# Antibody replacements at the surface of KhpA

The target was KhpA, an RNA-binding protein from Staphylococcaceae, or possibly one domain of it. Its binding site spanned helices, strands and loops, combining a hydrophobic patch with several basic side chains and exposed backbone.

Target sequence: MEKLIQTIIVPLVDYPENINISKDEQDSSITFSIDVHEEDVGRIIGKKGRMIKAIRTIVSGSMNEHGKKVFVEVN

Starting antibody Fv: VH: EVQLVQSGAEVKKPGESLKISCKGSGYTFTRHFIGWVRQMPGKGLEWMGIIYPKYSITRYSPSFQGQVTISADKSITTAYLQWSSLKASDTAMYYCARGENYDILRYWGQGTLVTVSS VL: DIVMTQTPLSSPVTLGQPASISCRSSQSLPLLADNYYLSWLQQRPGQPPRLLIYDSNNRASGVPDRFSGSGAGTDFTLKISRVEAEDVGVYYCMQNLEDPNTFGGGTKVEIK

The predicted pose of the binder on its target:
Amino acid sequence: MEKLIQTIIVPLVDYPENINISKDEQDSSITFSIDVHEEDVGRIIGKKGRMIKAIRTIVSGSMNEHGKKVFVEVN
Amino acid sequence: EVQLVQSGAEVKKPGESLKISCKGSGYTFTRHFIGWVRQMPGKGLEWMGIIYPKYSITRYSPSFQGQVTISADKSITTAYLQWSSLKASDTAMYYCARGENYDILRYWGQGTLVTVSS
Amino acid sequence: DIVMTQTPLSSPVTLGQPASISCRSSQSLPLLADNYYLSWLQQRPGQPPRLLIYDSNNRASGVPDRFSGSGAGTDFTLKISRVEAEDVGVYYCMQNLEDPNTFGGGTKVEIK
């Protein structure tokens, strides 16, 4: 999943070498934390916050995650 | 254990400046957005904007763009809402809240009442 | 901006009876991977708002199971199966699809 998130984000950023994806898995949820270069944060959020919502939606829809809620954070 | 503690109530006159604060504790301050919400007396809630404290990246509601400044000082885990020149119409309760998934407002401060009267 | 319209404005309810609050958005809130981009908040008298429901139907931690959310697209509902005295307050829906996030006008639940 981290690899999929990285694949989605690479074309969105100017500094792909600074992408770091981490996972924190709990009993009822999984949180993916996206760390990117300072100048790329606005691209990850997107116009009206729509890009970060689209990323969350794709990750949630692509996860075969039974019983766990998926969260996506920008760090 | 997550807490957002806001500065105390303010009584001000039109034209005065004001900076109110929201101190976060019990979590890593730079890993979560902080939003500001206005509630005018007897009215509903209005989203004012949000800040990513790590890089002080802000996004404002169009209704508040240019009317207030949202800022943060990550060294003291504190977010701010600031007016350069208050109006009587700024009289309201102001809440800060910590975002999850960007803007799901899970944890809320206690509110800061700002009263602006001549 | 996405306009959120709540009904009713006031809902006086007898203790132990159900309450139902409707919220309508001016634009469809997408239904993909169970992300509905809608929250419900409770504001008890004299208190800050409290998150009850996120993504239309997920209860926040510590929220009693008498609260349930449902709906998709443009029409959403918050239900309280058996109203208790502590449920008195104002309830707001909030869309989390785009900036600026917007709230419904609120629904006052009170005991009659």

Residues were numbered sequentially along each chain, without an antibody numbering scheme. All structures and binding effects were computed, so experiments might show something different.

At the start, the heavy chain covered target Val41 and Ile45 and the stretch from Phe71 to Asn75. The light chain faced target Lys48, Arg50, Lys53, Arg56 and Lys69. Each mutant was built on and compared with the reference, the best design so far, initially this Fv.

## Heavy-chain p.Asp103Lys; light-chain p.Asn35Pro

This mutant was predicted to bind far worse, and had no reliable pose. Heavy-chain Asp103 had formed a salt bridge with target Lys53, and light-chain Asn35 had hydrogen-bonded to target Arg56 and Ser60. Lysine may have introduced repulsion, while proline may have distorted its loop.

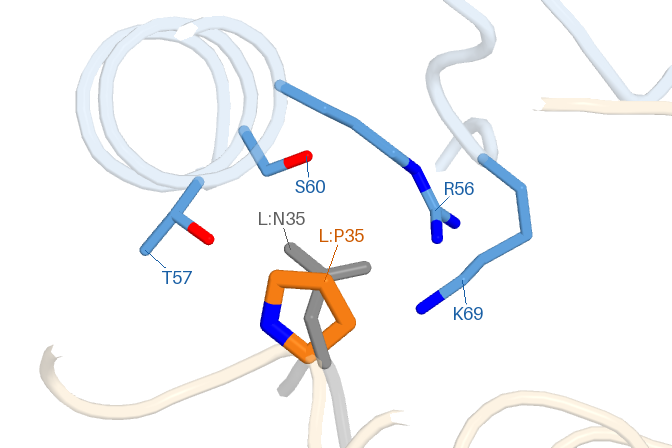
Light-chain p.Asn35Pro is shown with the old side chain gray, the new one orange, and target Arg56, Thr57, Ser60 and Lys69 blue. These views use one predicted model apiece and draw its polar contacts as dashes; the text follows the consensus of the predictions, so the two can differ.

## Heavy-chain p.Phe33Tyr; light-chain p.Asp55Gln

These replacements gave a predicted loss. Heavy-chain Phe33 had rested against target Ile45, and light-chain Asp55 had paired with target Arg56 and Lys69. Neither new residue held a lasting contact, and the pose shifted. Neutral glutamine could not supply aspartate's salt bridges, a plausible cost.

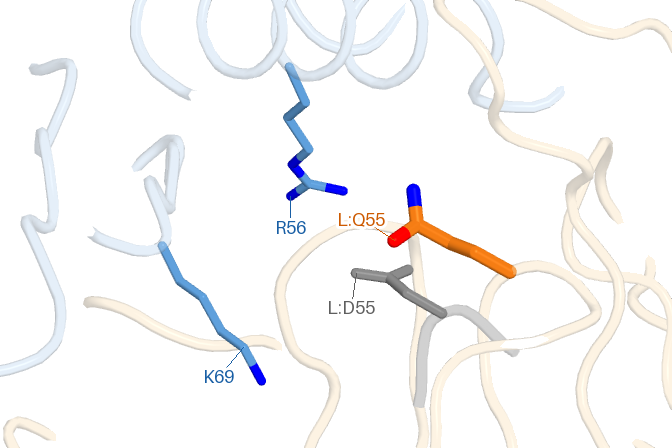
Light-chain p.Asp55Gln is shown with target Arg56 and Lys69.

## Heavy-chain p.Arg59Lys; light-chain p.Leu97Asn

A large predicted loss followed this pair, with no dependable pose. Heavy-chain Arg59 had contacted target Ile45 and hydrogen-bonded to the Gly46 backbone, while light-chain Leu97 lay against target Arg50. Lysine kept the charge but perhaps lacked arginine's reach, and asparagine offered less nonpolar surface.

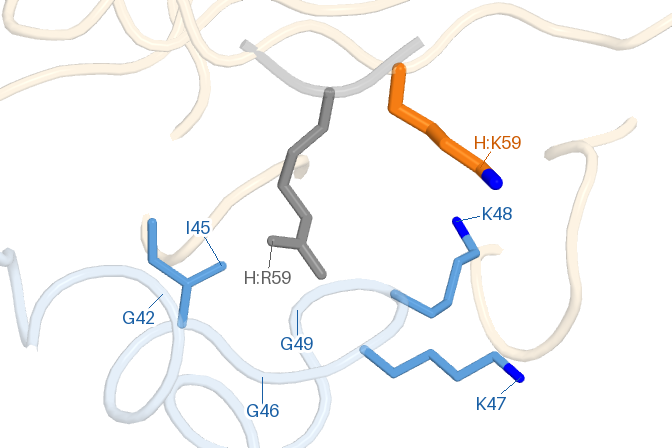
Heavy-chain p.Arg59Lys appears with target Gly42 and Ile45 through Gly49.

## Heavy-chain p.Tyr52Val and p.Asn101Asp

The mutant was predicted to bind much worse, and its placement was uncertain. Heavy-chain Tyr52 had covered target Val41, Val74 and Asn75, and heavy-chain Asn101 had hydrogen-bonded to target Val72 and Glu73. Valine may have been too short, and aspartate may have repelled Glu73.

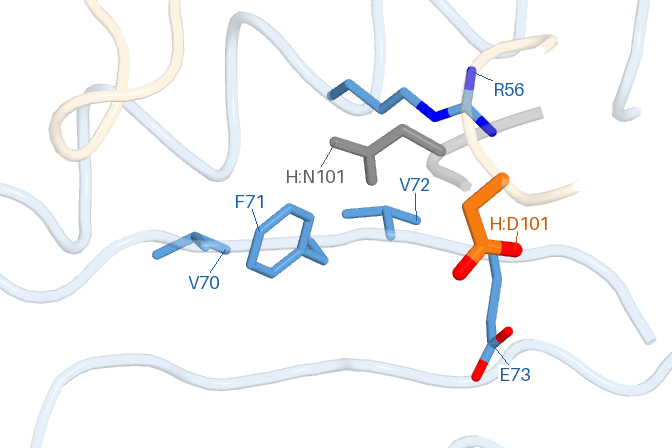
Heavy-chain p.Asn101Asp is drawn with target Arg56 and Val70 through Glu73.

## Heavy-chain p.Phe33Ile and p.Glu100Val

This pair brought a predicted gain and became the reference. Heavy-chain Glu100 had sat near the like charge of target Glu73, which the new valine only grazed. Heavy-chain Ile33 lost phenylalanine's contact with target Ile45, though heavy-chain Tyr52 picked it up. Relief of repulsion was a likely explanation, but neither replacement was tested alone.

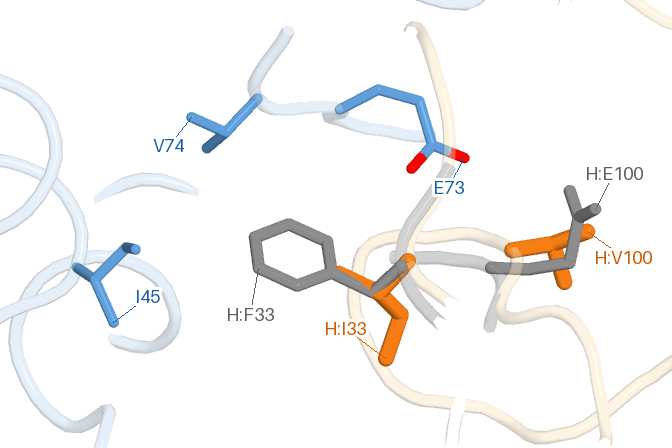
Heavy-chain p.Phe33Ile and p.Glu100Val appear with target Ile45, Glu73 and Val74.

## Heavy-chain p.His32Val, p.Tyr52Gly and p.Val100Tyr; light-chain p.Asp99Arg

Together these caused a large predicted loss and left the pose unresolved. Heavy-chain His32 and Val100 had bordered target Glu73, and glycine removed the ring that had covered target Ile45. Light-chain Asp99 had lain against target Lys48, where arginine's positive charge was probably unfavorable.

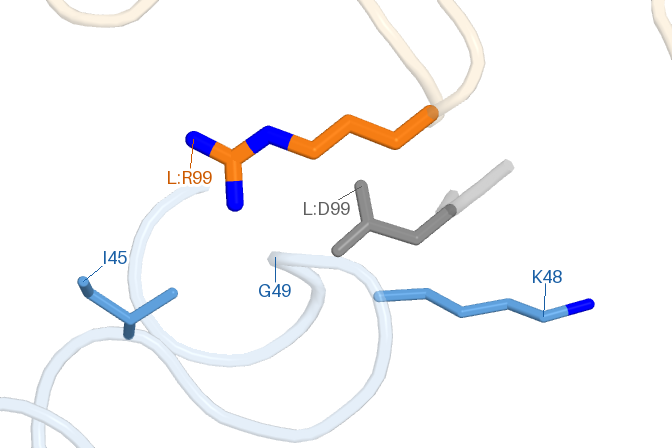
Light-chain p.Asp99Arg is shown with target Ile45, Lys48 and Gly49.

## Heavy-chain p.Val100Thr and p.Asp103Pro

This mutant was predicted to bind far worse and could not be placed reliably. Threonine changed a position with little target contact, whereas proline removed the acidic partner of target Lys53 and may have bent CDR-H3. Both mutants lacking heavy-chain Asp103 fared poorly, suggesting that its salt bridge mattered.

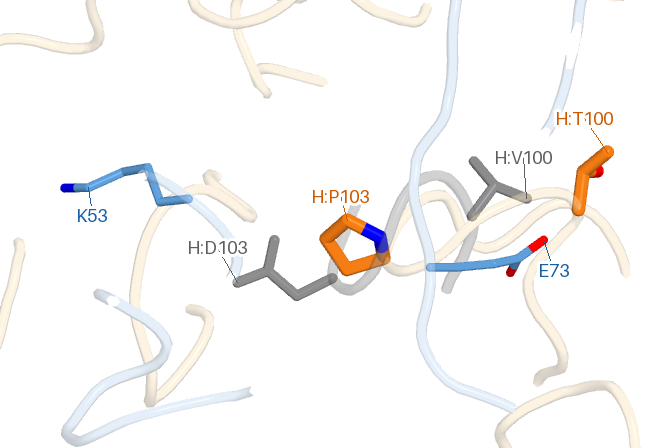
Heavy-chain p.Asp103Pro and p.Val100Thr appear with target Lys53 and Glu73.

## Heavy-chain p.Ile33Phe, p.Tyr52Phe and p.Asn101Gln; light-chain p.Asn58Asp

The combination was predicted to bind better, and all four replacements entered the reference. Heavy-chain Phe33 regained target Ile45, while heavy-chain Phe52 met target Val74 and Asn75. Heavy-chain Gln101, one methylene longer than asparagine, kept the strand hydrogen bonds and reached target Arg56 with a side-chain hydrogen bond. Light-chain Asp58 turned a marginal contact with target Lys69 into a salt bridge. Any of these could have contributed.

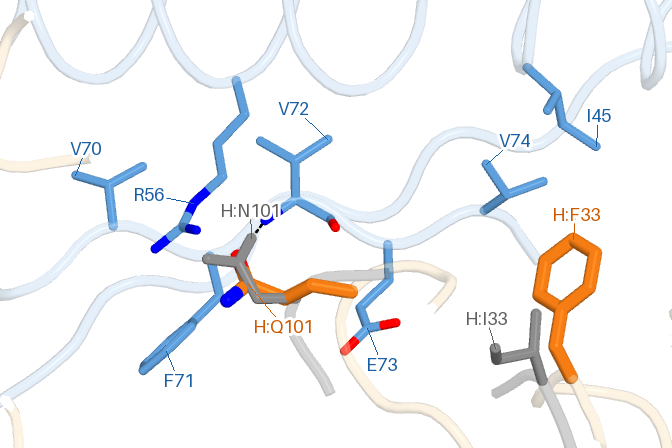
Heavy-chain p.Asn101Gln and p.Ile33Phe are drawn with target Ile45, Arg56 and Val70 through Val74.

## Heavy-chain p.Tyr55Arg and p.Gln101Asn

A large predicted loss came with these replacements. Heavy-chain Arg55 gained a salt bridge to target Asp35 but gave up tyrosine's packing against target Val41. Heavy-chain Asn101 lost the hydrogen bond to target Arg56, and heavy-chain Phe33 left target Ile45. The new charge pair apparently could not compensate.

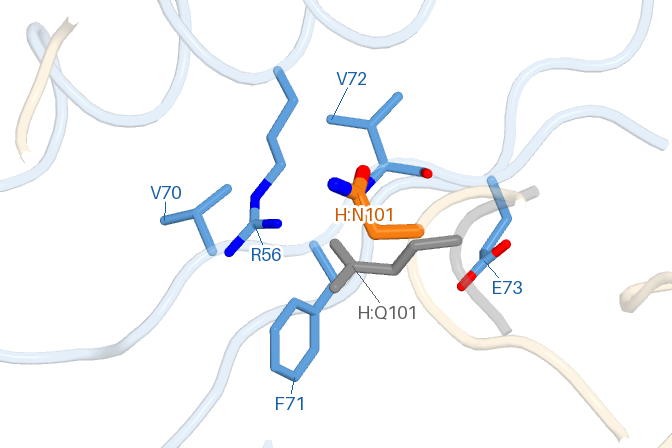
Heavy-chain p.Gln101Asn is shown with target Arg56 and Val70 through Glu73.

## Heavy-chain p.Ile57Met and p.Gln101Asn; light-chain p.Asn35Asp and p.Tyr54Leu

This mutant was predicted to bind much worse. Heavy-chain Ile57 had touched target Val41, light-chain Tyr54 had touched target Phe71, and both replaced amides had hydrogen-bonded to target Arg56. Without a trustworthy pose, the contacts could not identify the cause.

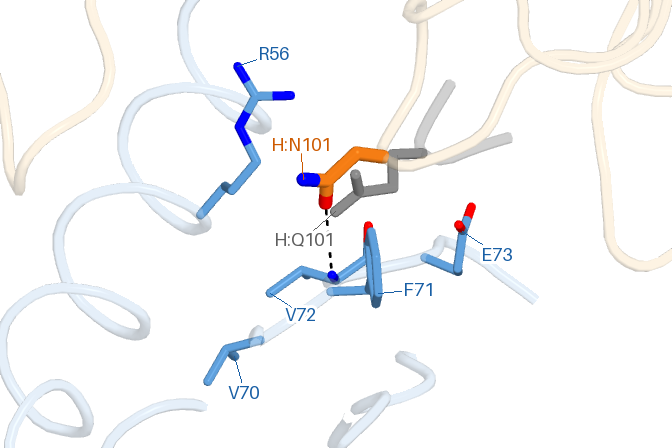
Heavy-chain p.Gln101Asn appears beside target Arg56, Phe71, Val72 and Glu73.

## Heavy-chain p.Phe52Leu; light-chain p.Ala33His

Predicted binding was essentially unchanged, and the reference stayed. Heavy-chain Leu52 only brushed the target where phenylalanine had packed, and light-chain His33 lost alanine's contact with target Ser60. New bonds from heavy-chain Arg31 to target Asp35 and Asn75 may have offset these losses.

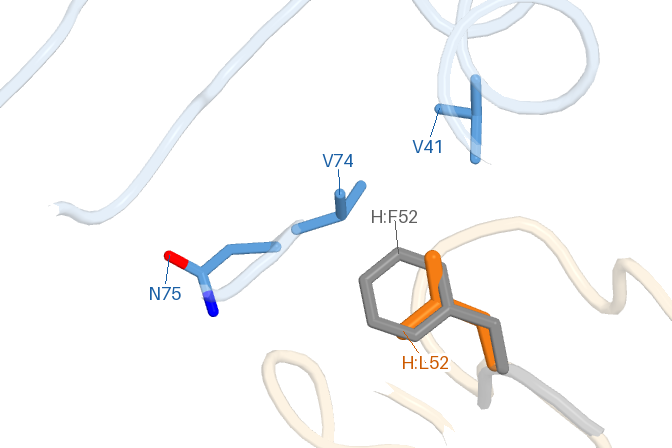
Heavy-chain p.Phe52Leu is drawn with target Val41, Val74 and Asn75.

## Heavy-chain p.Arg31Lys; light-chain p.Asn35Leu

These replacements produced a predicted gain and were carried forward. Heavy-chain Lys31 stayed against target Asn75 and added a hydrogen bond through its own backbone. Light-chain Leu35 exchanged a hydrogen bond to target Arg56 for packing against Arg56 and Thr57. Leucine may have suited the nonpolar parts of those side chains, although its contribution was not isolated.

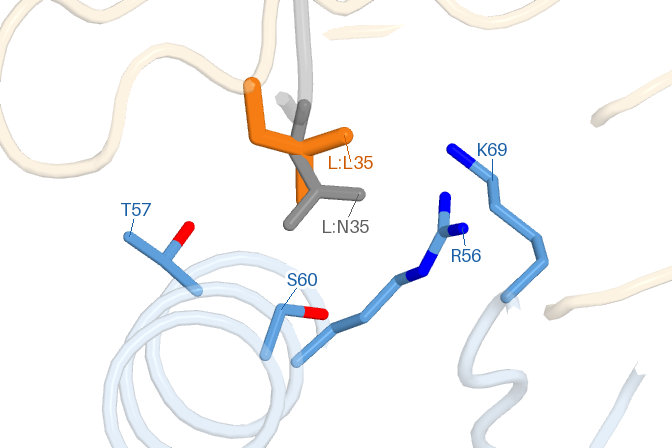
Light-chain p.Asn35Leu is shown with target Arg56, Thr57, Ser60 and Lys69.

## Heavy-chain p.Tyr55Arg, p.Arg59Lys and p.Tyr102Phe; light-chain p.Leu35Val

The result was a large predicted loss, with no settled pose. Heavy-chain Tyr102 had lain against target Ile45 and Ile52, and valine shortened the side chain facing target Arg56 and Thr57. The other two replacements had each appeared in earlier large losses, so removing the tyrosine hydroxyl could not be singled out.

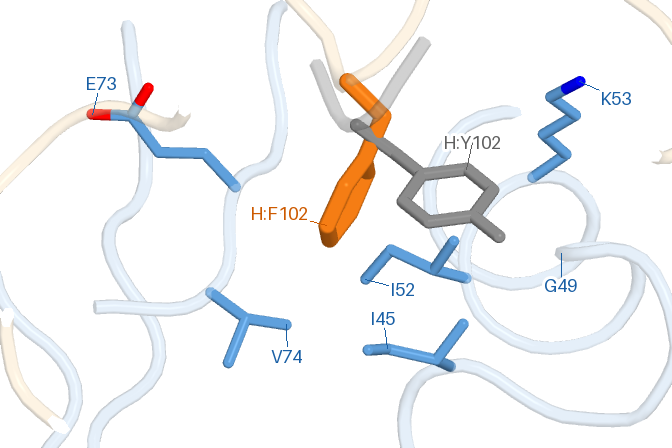
Heavy-chain p.Tyr102Phe appears with target residues including Ile45, Gly49, Ile52 and Lys53.

## Heavy-chain p.Tyr55Lys and p.Tyr102Trp

This pair was predicted to bind worse. Heavy-chain Lys55 formed a salt bridge with target Asp35, and heavy-chain Trp102 extended its packing to target Glu73 and Val74. However, heavy-chain positions 52 and 55 lost target Val41, and heavy-chain Phe33 lost target Ile45. Disturbed hydrophobic packing may have outweighed the additions.

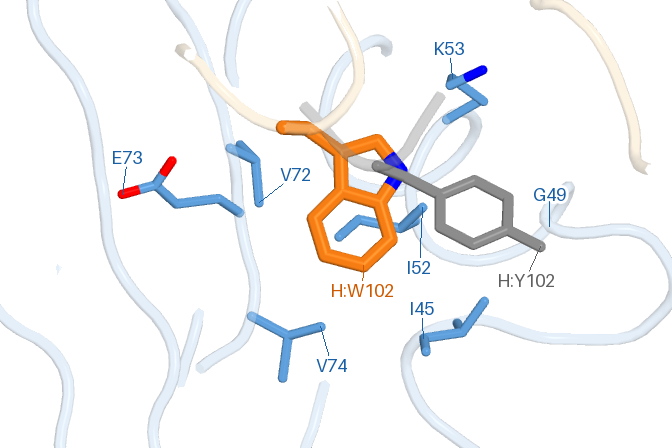
Heavy-chain p.Tyr102Trp is drawn with target residues including Ile45, Ile52, Glu73 and Val74.

## Heavy-chain p.Lys31Tyr and p.Ile57Gly; light-chain p.Ala33His and p.Asp99Met

A large predicted loss accompanied this set. Heavy-chain Tyr31 scarcely reached target Asn75, and heavy-chain Gly57 had no side chain to cover target Val41. Light-chain position 33 still lacked a steady contact, while light-chain Met99 kept the backbone bond and packing at target Lys48. The lost heavy-chain contacts seemed the likelier cause, though removing a negative charge may also have mattered.

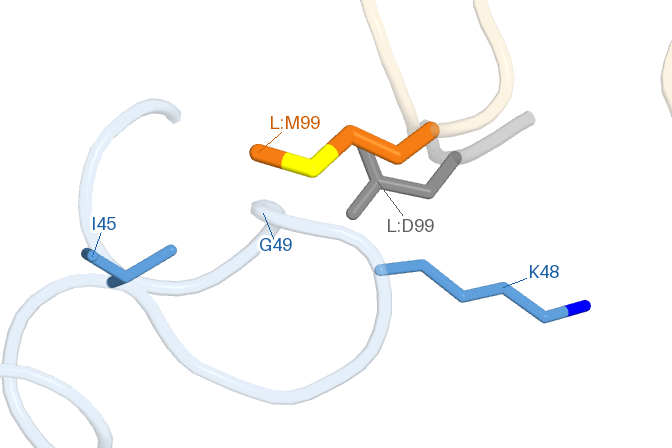
Light-chain p.Asp99Met is shown with target Ile45, Lys48 and Gly49.

## Heavy-chain p.Phe52Tyr; light-chain p.Leu35Asn, p.Tyr37Ala and p.Asn96Gln

The mutant was predicted to bind worse. Heavy-chain Tyr52 added a hydrogen bond to the target Asn75 backbone, but all three new light-chain residues made only glancing contacts. The loss of their predecessors' hydrogen bonds and packing along target Lys53, Arg56 and Thr57 probably dominated.

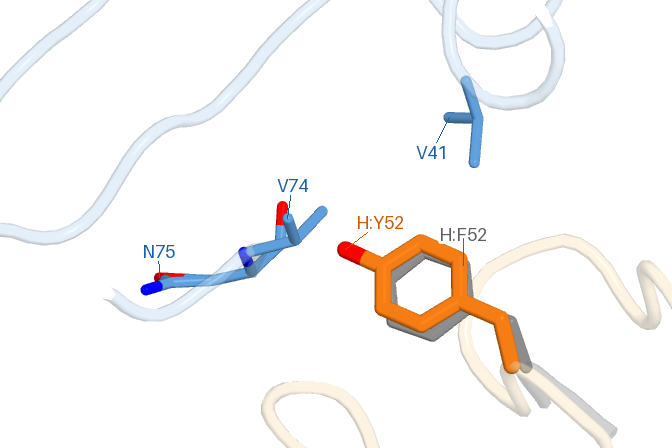
Heavy-chain p.Phe52Tyr appears with target Val41, Val74 and Asn75.

## The best design and what the predictions favored

The best design carried heavy-chain p.Arg31Lys, p.Tyr52Phe, p.Glu100Val and p.Asn101Gln, with light-chain p.Asn35Leu and p.Asn58Asp. It was predicted to bind far better than the start, through a confidently modelled interface.

Final sequence: VH: EVQLVQSGAEVKKPGESLKISCKGSGYTFTKHFIGWVRQMPGKGLEWMGIIFPKYSITRYSPSFQGQVTISADKSITTAYLQWSSLKASDTAMYYCARGVQYDILRYWGQGTLVTVSS VL: DIVMTQTPLSSPVTLGQPASISCRSSQSLPLLADLYYLSWLQQRPGQPPRLLIYDSNDRASGVPDRFSGSGAGTDFTLKISRVEAEDVGVYYCMQNLEDPNTFGGGTKVEIK

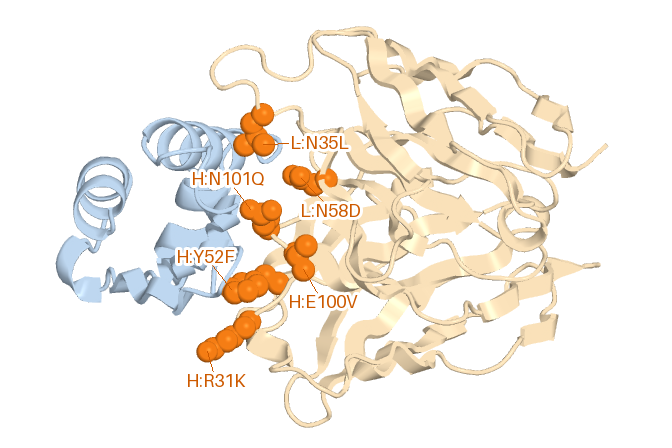
The final complex shows the target in pale blue, the antibody in pale orange, and side chains differing from the start as orange spheres.

Because replacements always came in groups, preferences at single positions remained inferences. On the heavy chain, the predictions favored aromatic or aliphatic residues (Phe33, Phe52, Tyr55, Ile57 and Tyr102) over target Val41, Ile45 and Ile52. They also favored heavy-chain Arg59 and Gln101 for hydrogen bonds to the target backbone, and uncharged heavy-chain Val100 beside target Glu73.

The target's basic residues were best met by acids at heavy-chain Asp103 and light-chain Asp55, Asp58 and Glu98, with light-chain Leu35 and Tyr37 packed along the helix. The predictions argued against like charges facing each other, proline in contacting loops, cutting packing residues down to glycine or alanine, and trading hydrophobic coverage for an extra salt bridge.